The target was the C-terminal domain-containing protein annotated as minichromosome maintenance protein MCM, from the archaeal class Thermoprotei, and the sequence used may represent just one domain. The site considered here was a mostly helical surface of charged, polar and aliphatic residues, bordered by loops.

Target sequence: MEEAVELARSELENFLATRVSRRYRLVLKLLAQGVREWGRLKRALEDAEGRELSDRVLHEILHQLRNHSIVDEENNFTDPVVRRAALRL

The binder was a 120-residue nanobody, numbered sequentially along its chain, as was the target.

Starting sequence: EVQLAESGGGLVEPGGSLRLSCAASGRTSSIIIMGWGRQAPGKQRELVATILADGITDYVDSVKGRFTISRDNAKNTVYLQMNSLKPEDTAVYYCNAKVLRYYGPDPSSWGQGTQVTVSS

Modelled complex:
Amino acid sequence: MEEAVELARSELENFLATRVSRRYRLVLKLLAQGVREWGRLKRALEDAEGRELSDRVLHEILHQLRNHSIVDEENNFTDPVVRRAALRL
Amino acid sequence: EVQLAESGGGLVEPGGSLRLSCAASGRTSSIIIMGWGRQAPGKQRELVATILADGITDYVDSVKGRFTISRDNAKNTVYLQMNSLKPEDTAVYYCNAKVLRYYGPDPSSWGQGTQVTVSS
């Protein structure tokens, strides 16, 4: 179990390493903590960054997470082991 | 920036109950975990209960079954119901909020504390 969670965390870090924006990391952390609704996600990201963000920014991030099968269309993690790994980010 | 205001502490006999409240204000949308810690005289502060945005809770063993954490997201308020209090629960109780940060580890904000004294 612990080894699987650490492998998943390493794979999340590999995914993140190919992204310039730290916003992917923040969104993953929010989703892992149970913040999944669009308005809450956008507001939390803006508060953490200290500026307003366009809808396009969050849309692209969620699009990429879905394309990589990290989350589903309802923004739930597709794999509970990956969610546990995201809690460690 | 997040501000936390605790209330509800006091003096109570062993076996009694108290309910602590903590209201968060400021940039509260970046709060991801809320909780309660306590610091007894001569000891380090310890977290005793936490609650996630989706309501999942966690407790240290010494308070399980006696303390209940809850939150009202509409009011940005967290509560700690403390039942069956023991002299060992005597401490300053601090509200805690873990705040999402763009860079580095997510820092905690702490309130000023409210004294709970359990004594005959």

All structures and outcomes were computed, and none was tested by experiment. The starting design could not be placed reliably on the target. Each trial applied mutations to the best design so far and was judged against it.

Trial 1 introduced I33T/A53I/S108N, and the binder was predicted to grip the target far better. A defined complex appeared. In CDR1, the new hydroxyl group of T33 allowed a hydrogen bond to target Q33. In CDR2, I53 hydrogen-bonded through its backbone to the same glutamine and lay against it and target V35. N108, in CDR3, made no lasting contact. The first two mutations were the likelier contributors, although none was tested alone, and all three were carried forward.

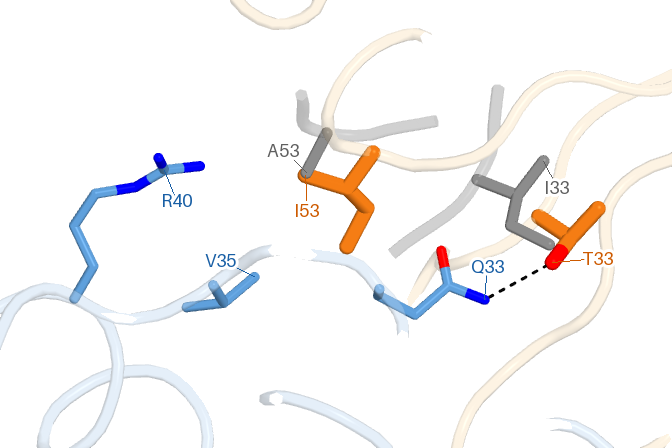
A53I and I33T near target Q33, V35 and R40, with old side chains in gray, new ones in orange and target residues in blue. The close-ups each come from a single predicted structure, whose polar contacts are dashed; some don't hold up in repeat predictions, and the text doesn't count them.

In trial 2, I53A/R101T gave weaker predicted binding than the best design so far. Alanine at binder position 53 kept the backbone hydrogen bond and the contact with target Q33 but no longer reached V35. CDR3 position 101 only grazed the target as either arginine or threonine, so the lost hydrophobic contact was the more plausible cause. Neither mutation was kept.

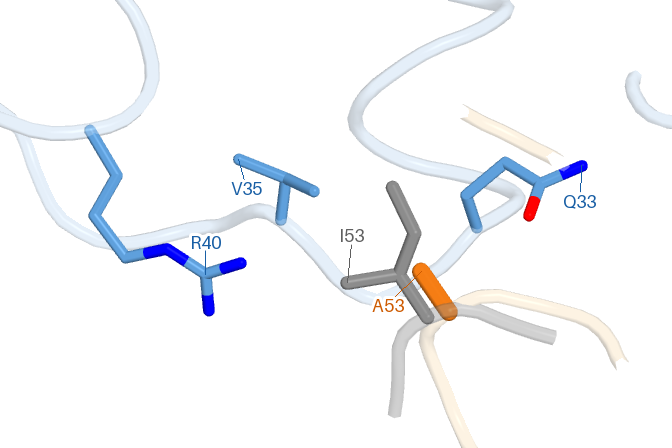
I53A beside target Q33, V35 and R40.

For T33I/Y102W, in trial 3, the predicted outcome was a large loss of affinity. No reliable complex remained, and the pair was discarded. Isoleucine could not supply the side-chain hydrogen bond from binder T33 to target Q33. In CDR3, Y102 had rested against target R22, L26 and E49, with a backbone hydrogen bond to R22, and the larger indole may not have fitted there. Either mutation could have been responsible.

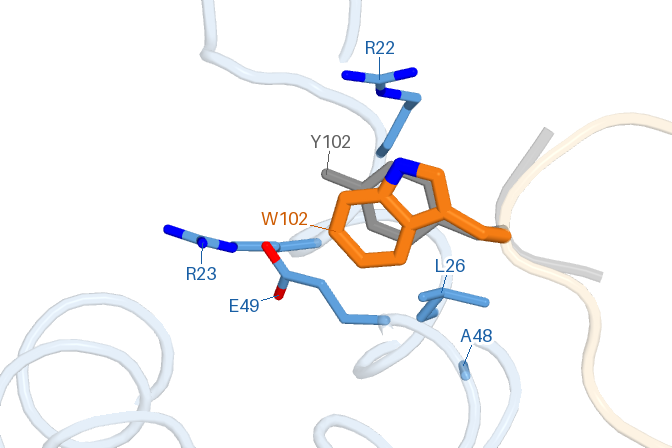
Y102W among target R22, R23, L26, A48 and E49.

Trial 4 modeled S29D/R101G/G104A, which appeared to impair binding severely and was not retained. The aspartate in CDR1 still touched target D47, as the serine had, but brought two negative charges together. In CDR3, G101 gained a backbone hydrogen bond to target K29, while A104 only brushed the surface. The hydrogen bond from binder T33 to target Q33 also disappeared. Charge repulsion may have contributed, as may the rearrangement of glycines in CDR3.

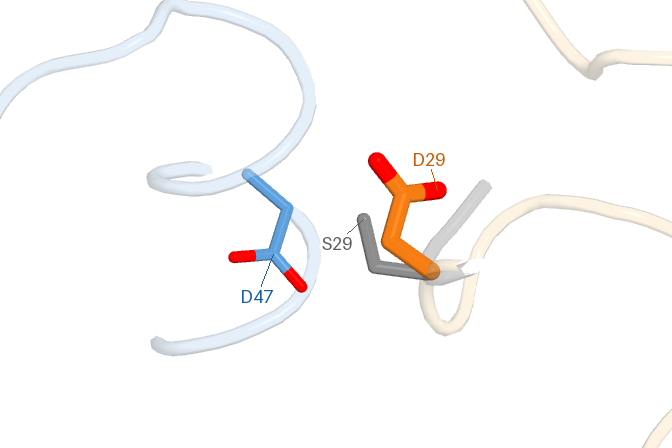
S29D next to target D47.

With S29R/I32T, in trial 5, the binder was expected to grip the target better. Both positions lay in CDR1. The arginine kept the contact with target D47 and added a salt bridge, while T32 leaned on target Q33 much as isoleucine had. Pairing opposite charges offered a reasonable explanation, though the two mutations were not separated. This variant became the best design so far.

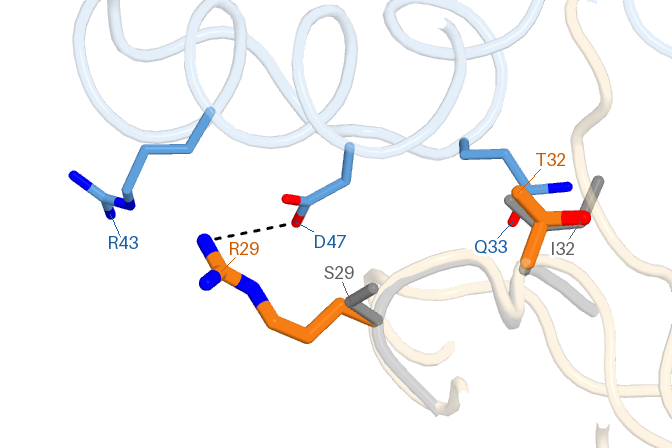
S29R and I32T with target Q33, R43 and D47.

Trial 6 set T32I/I53A against that design, and computed binding was far weaker. Binder position 32 stayed in contact with target Q33, but A53 again fell short of V35. CDR1 also adjusted: R29 exchanged its salt bridge with target D47 for a backbone hydrogen bond and came against R43, while binder S30 settled onto D47. The pair was dropped. Its overlap with trial 2 strengthened the inference that position 53 needed more bulk than a methyl group.

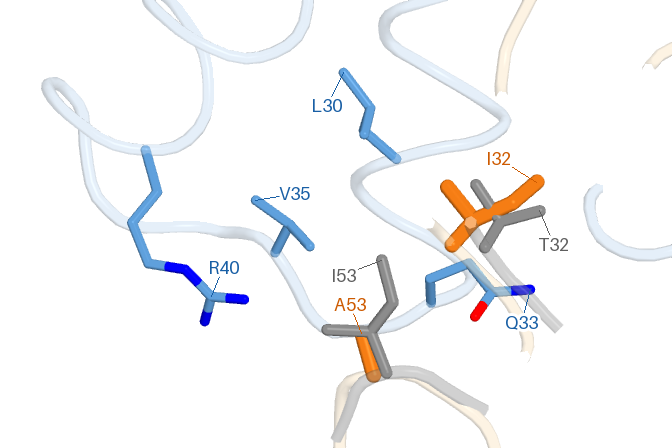
I53A and T32I near target L30, Q33, V35 and R40.

In trial 7, the prediction for L52I/D54T was a steep fall in affinity. The binder no longer had a dependable placement, and both CDR2 mutations were rejected. L52 had contacted target Q33 and L87. Binder D54 had lain against target Q33 and G34, forming a backbone-to-backbone hydrogen bond with Q33 and a salt bridge with R83. Threonine removed that charge, and both replacements branched close to the backbone, which may have strained the loop.

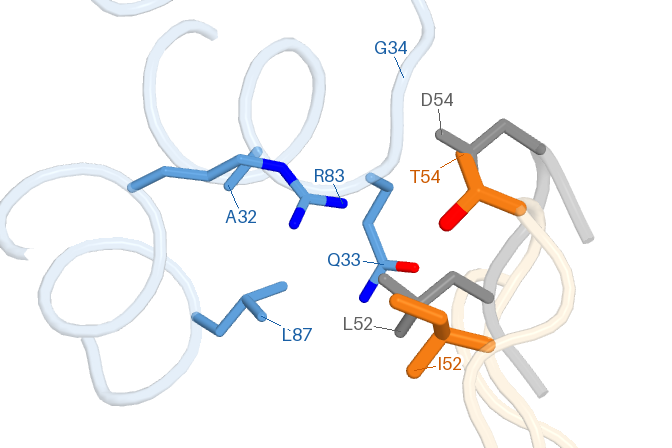
L52I and D54T beside target A32, Q33, G34, R83 and L87.

The model of S30N/T32N, in trial 8, suggested that binding was greatly impaired, and neither mutation was kept. Within CDR1, N30 grazed target D47 and A48, where serine had grazed D47, and N32 still rested on target Q33. These small differences did not explain the size of the loss.

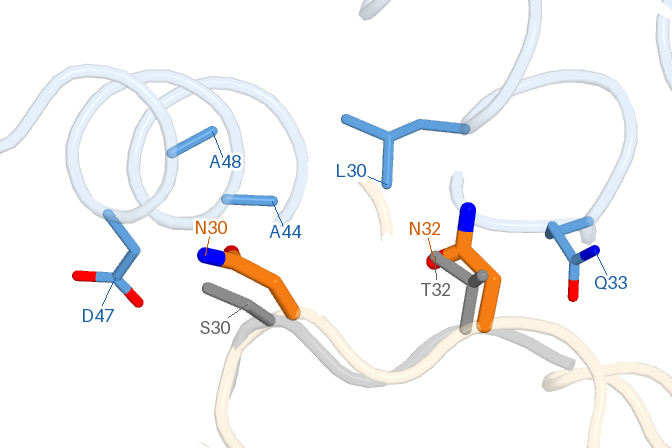
T32N and S30N near target L30, Q33, A44, D47 and A48.

Carrying S30R/D54E/I56V, the binder of trial 9 was predicted to hold the target far less well. The longer E54 kept its backbone hydrogen bond to target Q33 but ceased to pack against it, and its salt bridge moved from R83 to R40. Binder R30 hydrogen-bonded to the backbone of target D47, V56 lost a faint contact with R83, and CDR3 made new contacts with target K29. The additions evidently did not compensate, perhaps because the acid at position 54 had changed partners. The set was discarded.

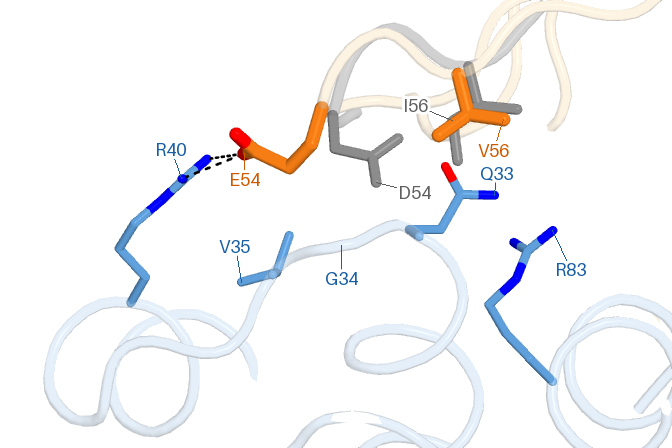
D54E and I56V with target Q33, G34, V35, R40 and R83.

Trial 10 compared R29N/T33H/Y102W with the best design so far, and predicted binding was much weaker. The model gave no credible complex, and the mutations were dropped. Asparagine removed the charge that had paired with target D47, histidine put a ring in place of the small hydrogen-bonding threonine, and tryptophan again enlarged binder position 102. As in trial 3, positions 33 and 102 changed together, so their effects remained entangled.

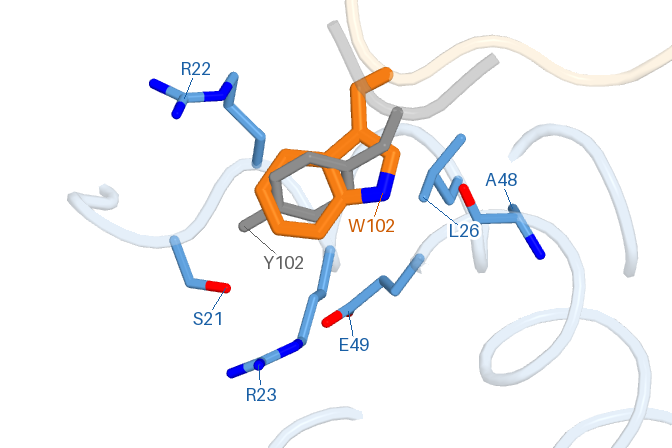
Y102W near target S21, R22, R23, L26, A48 and E49.

For L52I/R101Y/Y103H, in trial 11, a large loss of affinity was computed. This variant also lacked a reliable placement and was set aside. Binder Y103 had lain against target R22, whereas R101 had been marginal. L52I had now appeared in two such variants, hinting that leucine's shape suited the surface at target Q33 and L87, although the CDR3 mutations could also have been responsible.

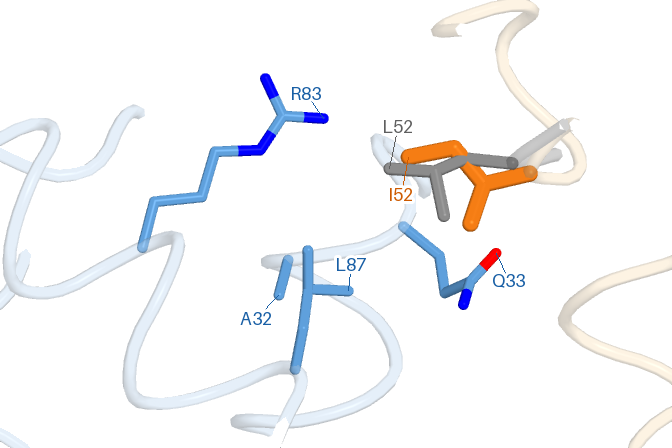
L52I, with the variant laid onto the earlier design's pose, beside target A32, Q33, R83 and L87.

Trial 12 modeled T32I/P107E, which appeared to enhance binding. The restored I32 lay against target Q33, and CDR3 position 107 made no persistent contact before or after. The differences arose elsewhere in CDR1: R27 came against target D47, while R29 traded its salt bridge to D47 for a backbone hydrogen bond and touched target R43. These contacts did not clearly explain the gain, and replacing proline may have acted indirectly through loop shape. Both mutations were carried forward, and the result made I53A the likelier cause of the loss in trial 6.

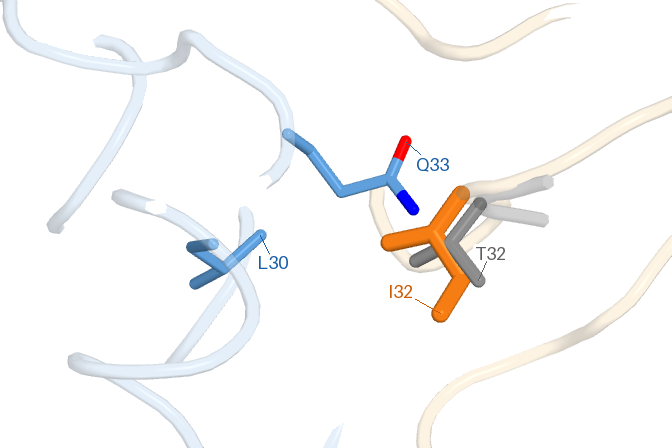
T32I beside target L30 and Q33.

With R29S/S30G/I56T, in trial 13, the predicted grip on the target was about the same. Binder S29 only skimmed target D47, and G30 gave up serine's hydrogen bonds to D47 and its packing against D47 and A48. T56 remained peripheral. Binder R27 lost its packing on D47, and Y102 lost its contacts with target R23 and A48. Removing R29 did relieve a close approach to the like-charged target R43, which may have offset the losses. The CDR1 contacts around D47 thus seemed dispensable in this combination, but the best design so far was retained.

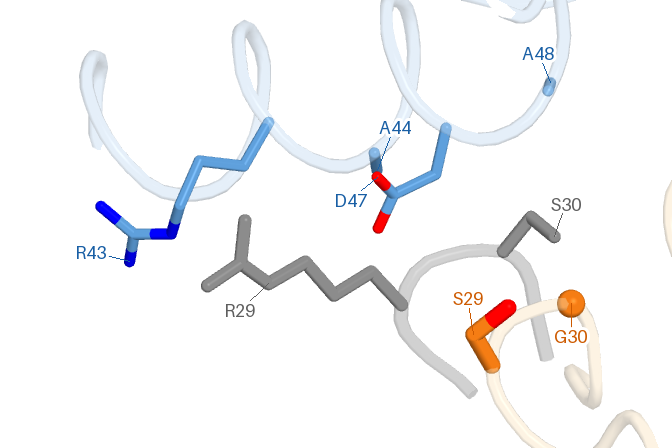
R29S and S30G near target R43, A44, D47 and A48.

In trial 14, I56V/L100D/R101W was far weaker in prediction than the best design so far. No dependable complex was found, and the set was rejected. Binder L100, in CDR3, had nestled against target L26, K29 and L30. Placing a carboxylate against two leucines would probably be costly even with a lysine nearby. Positions 56 and 101 had made only light contacts, though the bulk of tryptophan could also have interfered.

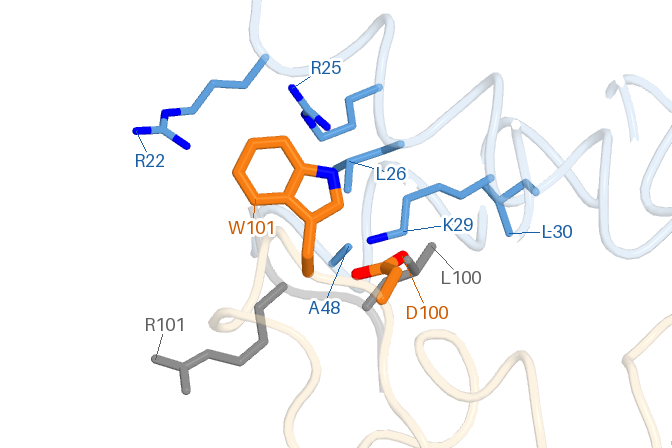
L100D and R101W, with the variant laid onto the earlier design's pose, near target R22, R25, L26, K29, L30 and A48.

The predicted outcome of Y102H/D106G, in trial 15, was a large drop in affinity. The binder could not be placed with confidence, and neither mutation was kept. Y102 had spread across target R22, R23, L26 and E49, with a backbone-to-backbone hydrogen bond to A48, and the smaller, more polar histidine probably covered that surface poorly. Glycine eliminated the salt bridge from binder D106 to target K29 and may have loosened CDR3.

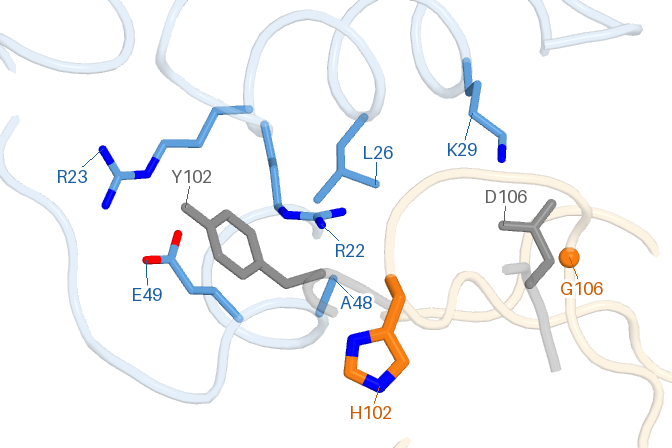
Y102H and D106G, with the variant laid onto the earlier design's pose, near target R22, R23, L26, K29, A48 and E49.

Modeling D54E/G104T/D106N, in trial 16, indicated badly impaired binding. Again no trustworthy complex emerged, and the mutations were discarded. Both of the binder's aspartates had formed salt bridges: the one facing target R83 was lengthened, and the one facing target K29 was neutralized. Threonine also restricted a flexible glycine position in CDR3. Any of these changes could have contributed.

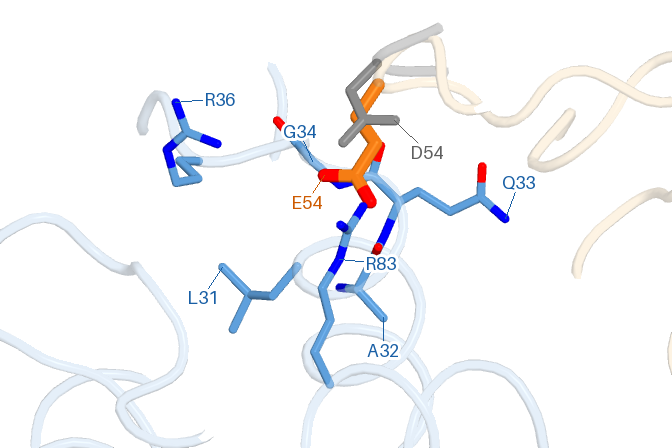
D54E, with the variant laid onto the earlier design's pose, beside target A32, Q33, G34, R36 and R83.

With R29L/I32S/I56W, in trial 17, the binder was expected to grip far worse. L29 only brushed target D47, S32 offered a smaller side chain to target Q33, and W56 found no stable partner. Binder R27 and S30 lost their packing around D47, although Y103 regained contact with target R22. Trial 13 had tolerated similar losses around D47, so the small serine or the bulky tryptophan may have mattered more. The set was not retained.

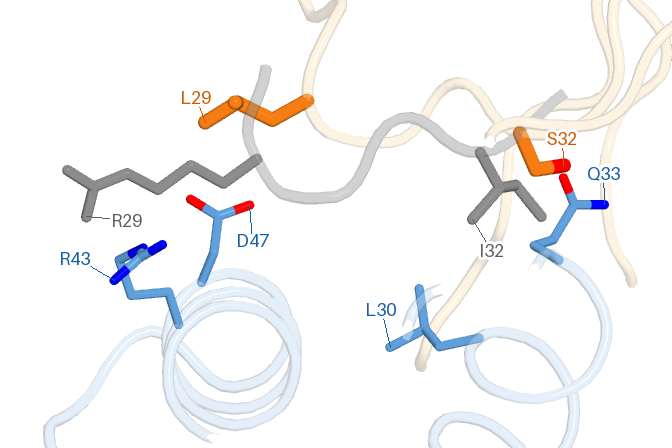
R29L and I32S with target L30, Q33, R43 and D47.

Trial 18 tested R29H/L52F, and modeled binding was far weaker than for the best design so far. H29 preserved contact with target R43 and D47 and added a side-chain hydrogen bond to D47. F52, however, lost target L87 and scarcely reached Q33. Binder T33 and S30 lost their hydrogen bonds to target Q33 and D47, respectively, despite new contacts from binder R27 and Y103. The aromatic ring may have unsettled the fit around Q33, and the pair was dropped.

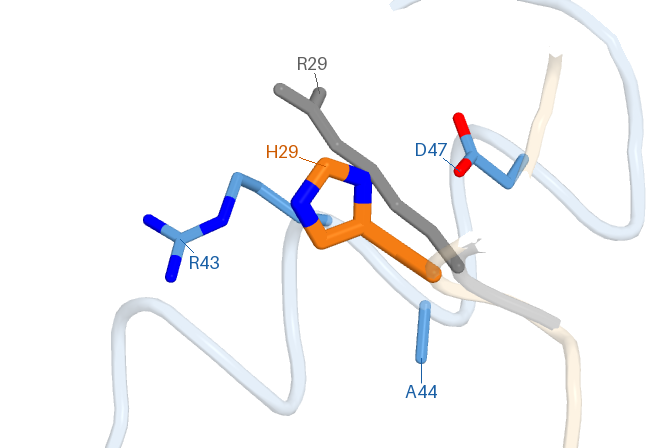
R29H near target R43, A44 and D47.

For L52M/D54S, in trial 19, the prediction was a large loss of affinity, and neither mutation was kept. M52 held contact with target Q33 but not L87. S54 only grazed target Q33 and R83, without the backbone hydrogen bond or the salt bridge. The hydrogen bonds from binder T33 and S30 vanished as well, suggesting that disturbing CDR2 also displaced CDR1.

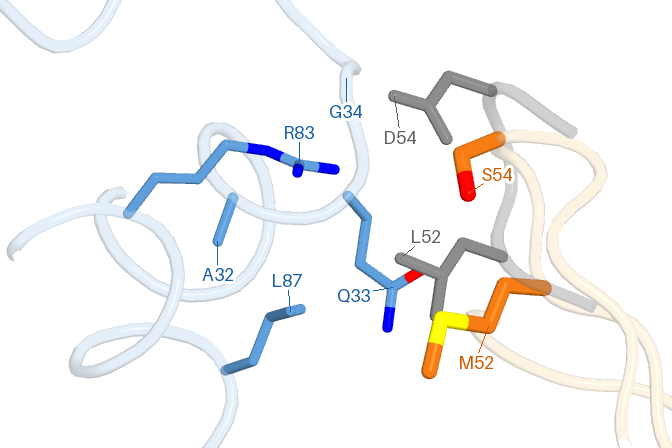
D54S and L52M beside target A32, Q33, G34, R83 and L87.

The best design overall came from trial 12. It differed from the start by S29R/I33T/A53I/P107E/S108N, position 32 having returned to isoleucine. It had a confidently modeled interface and far better predicted binding than the starting design.

Final sequence: EVQLAESGGGLVEPGGSLRLSCAASGRTRSIITMGWGRQAPGKQRELVATILIDGITDYVDSVKGRFTISRDNAKNTVYLQMNSLKPEDTAVYYCNAKVLRYYGPDENSWGQGTQVTVSS

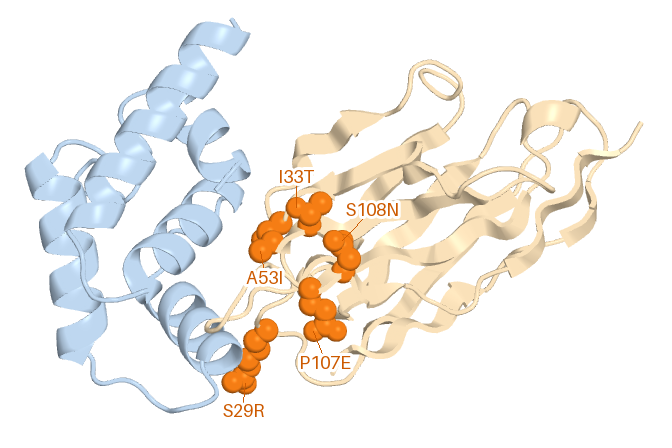
The final complex, with the target in pale blue, the binder in pale orange and the side chains that differ from the start as orange spheres.

Taken together, the predictions favored a binder that enclosed target Q33 with both CDR1 and CDR2. That meant a small hydrogen-bonding threonine at binder position 33 with isoleucine or threonine beside it at 32, leucine at 52 to reach target L87, isoleucine at 53 to reach V35, and aspartate at 54 to pair with R83. In CDR3, they favored leucine at 100 against target L26 and L30, tyrosine at 102 across R22, R23, L26 and E49, and aspartate at 106 opposite K29. Binder R27, R29 and S30 gathered around target D47, with R27 supplying the final salt bridge, but the side chains at 29 and 30 appeared less essential.

The predictions argued against an acid facing target D47, a charge at binder position 100, alanine at 53, a different ring at 102, and even conservative replacements at 52 or 54. Because every trial combined mutations, these preferences remained inferences, best supported where several variants agreed.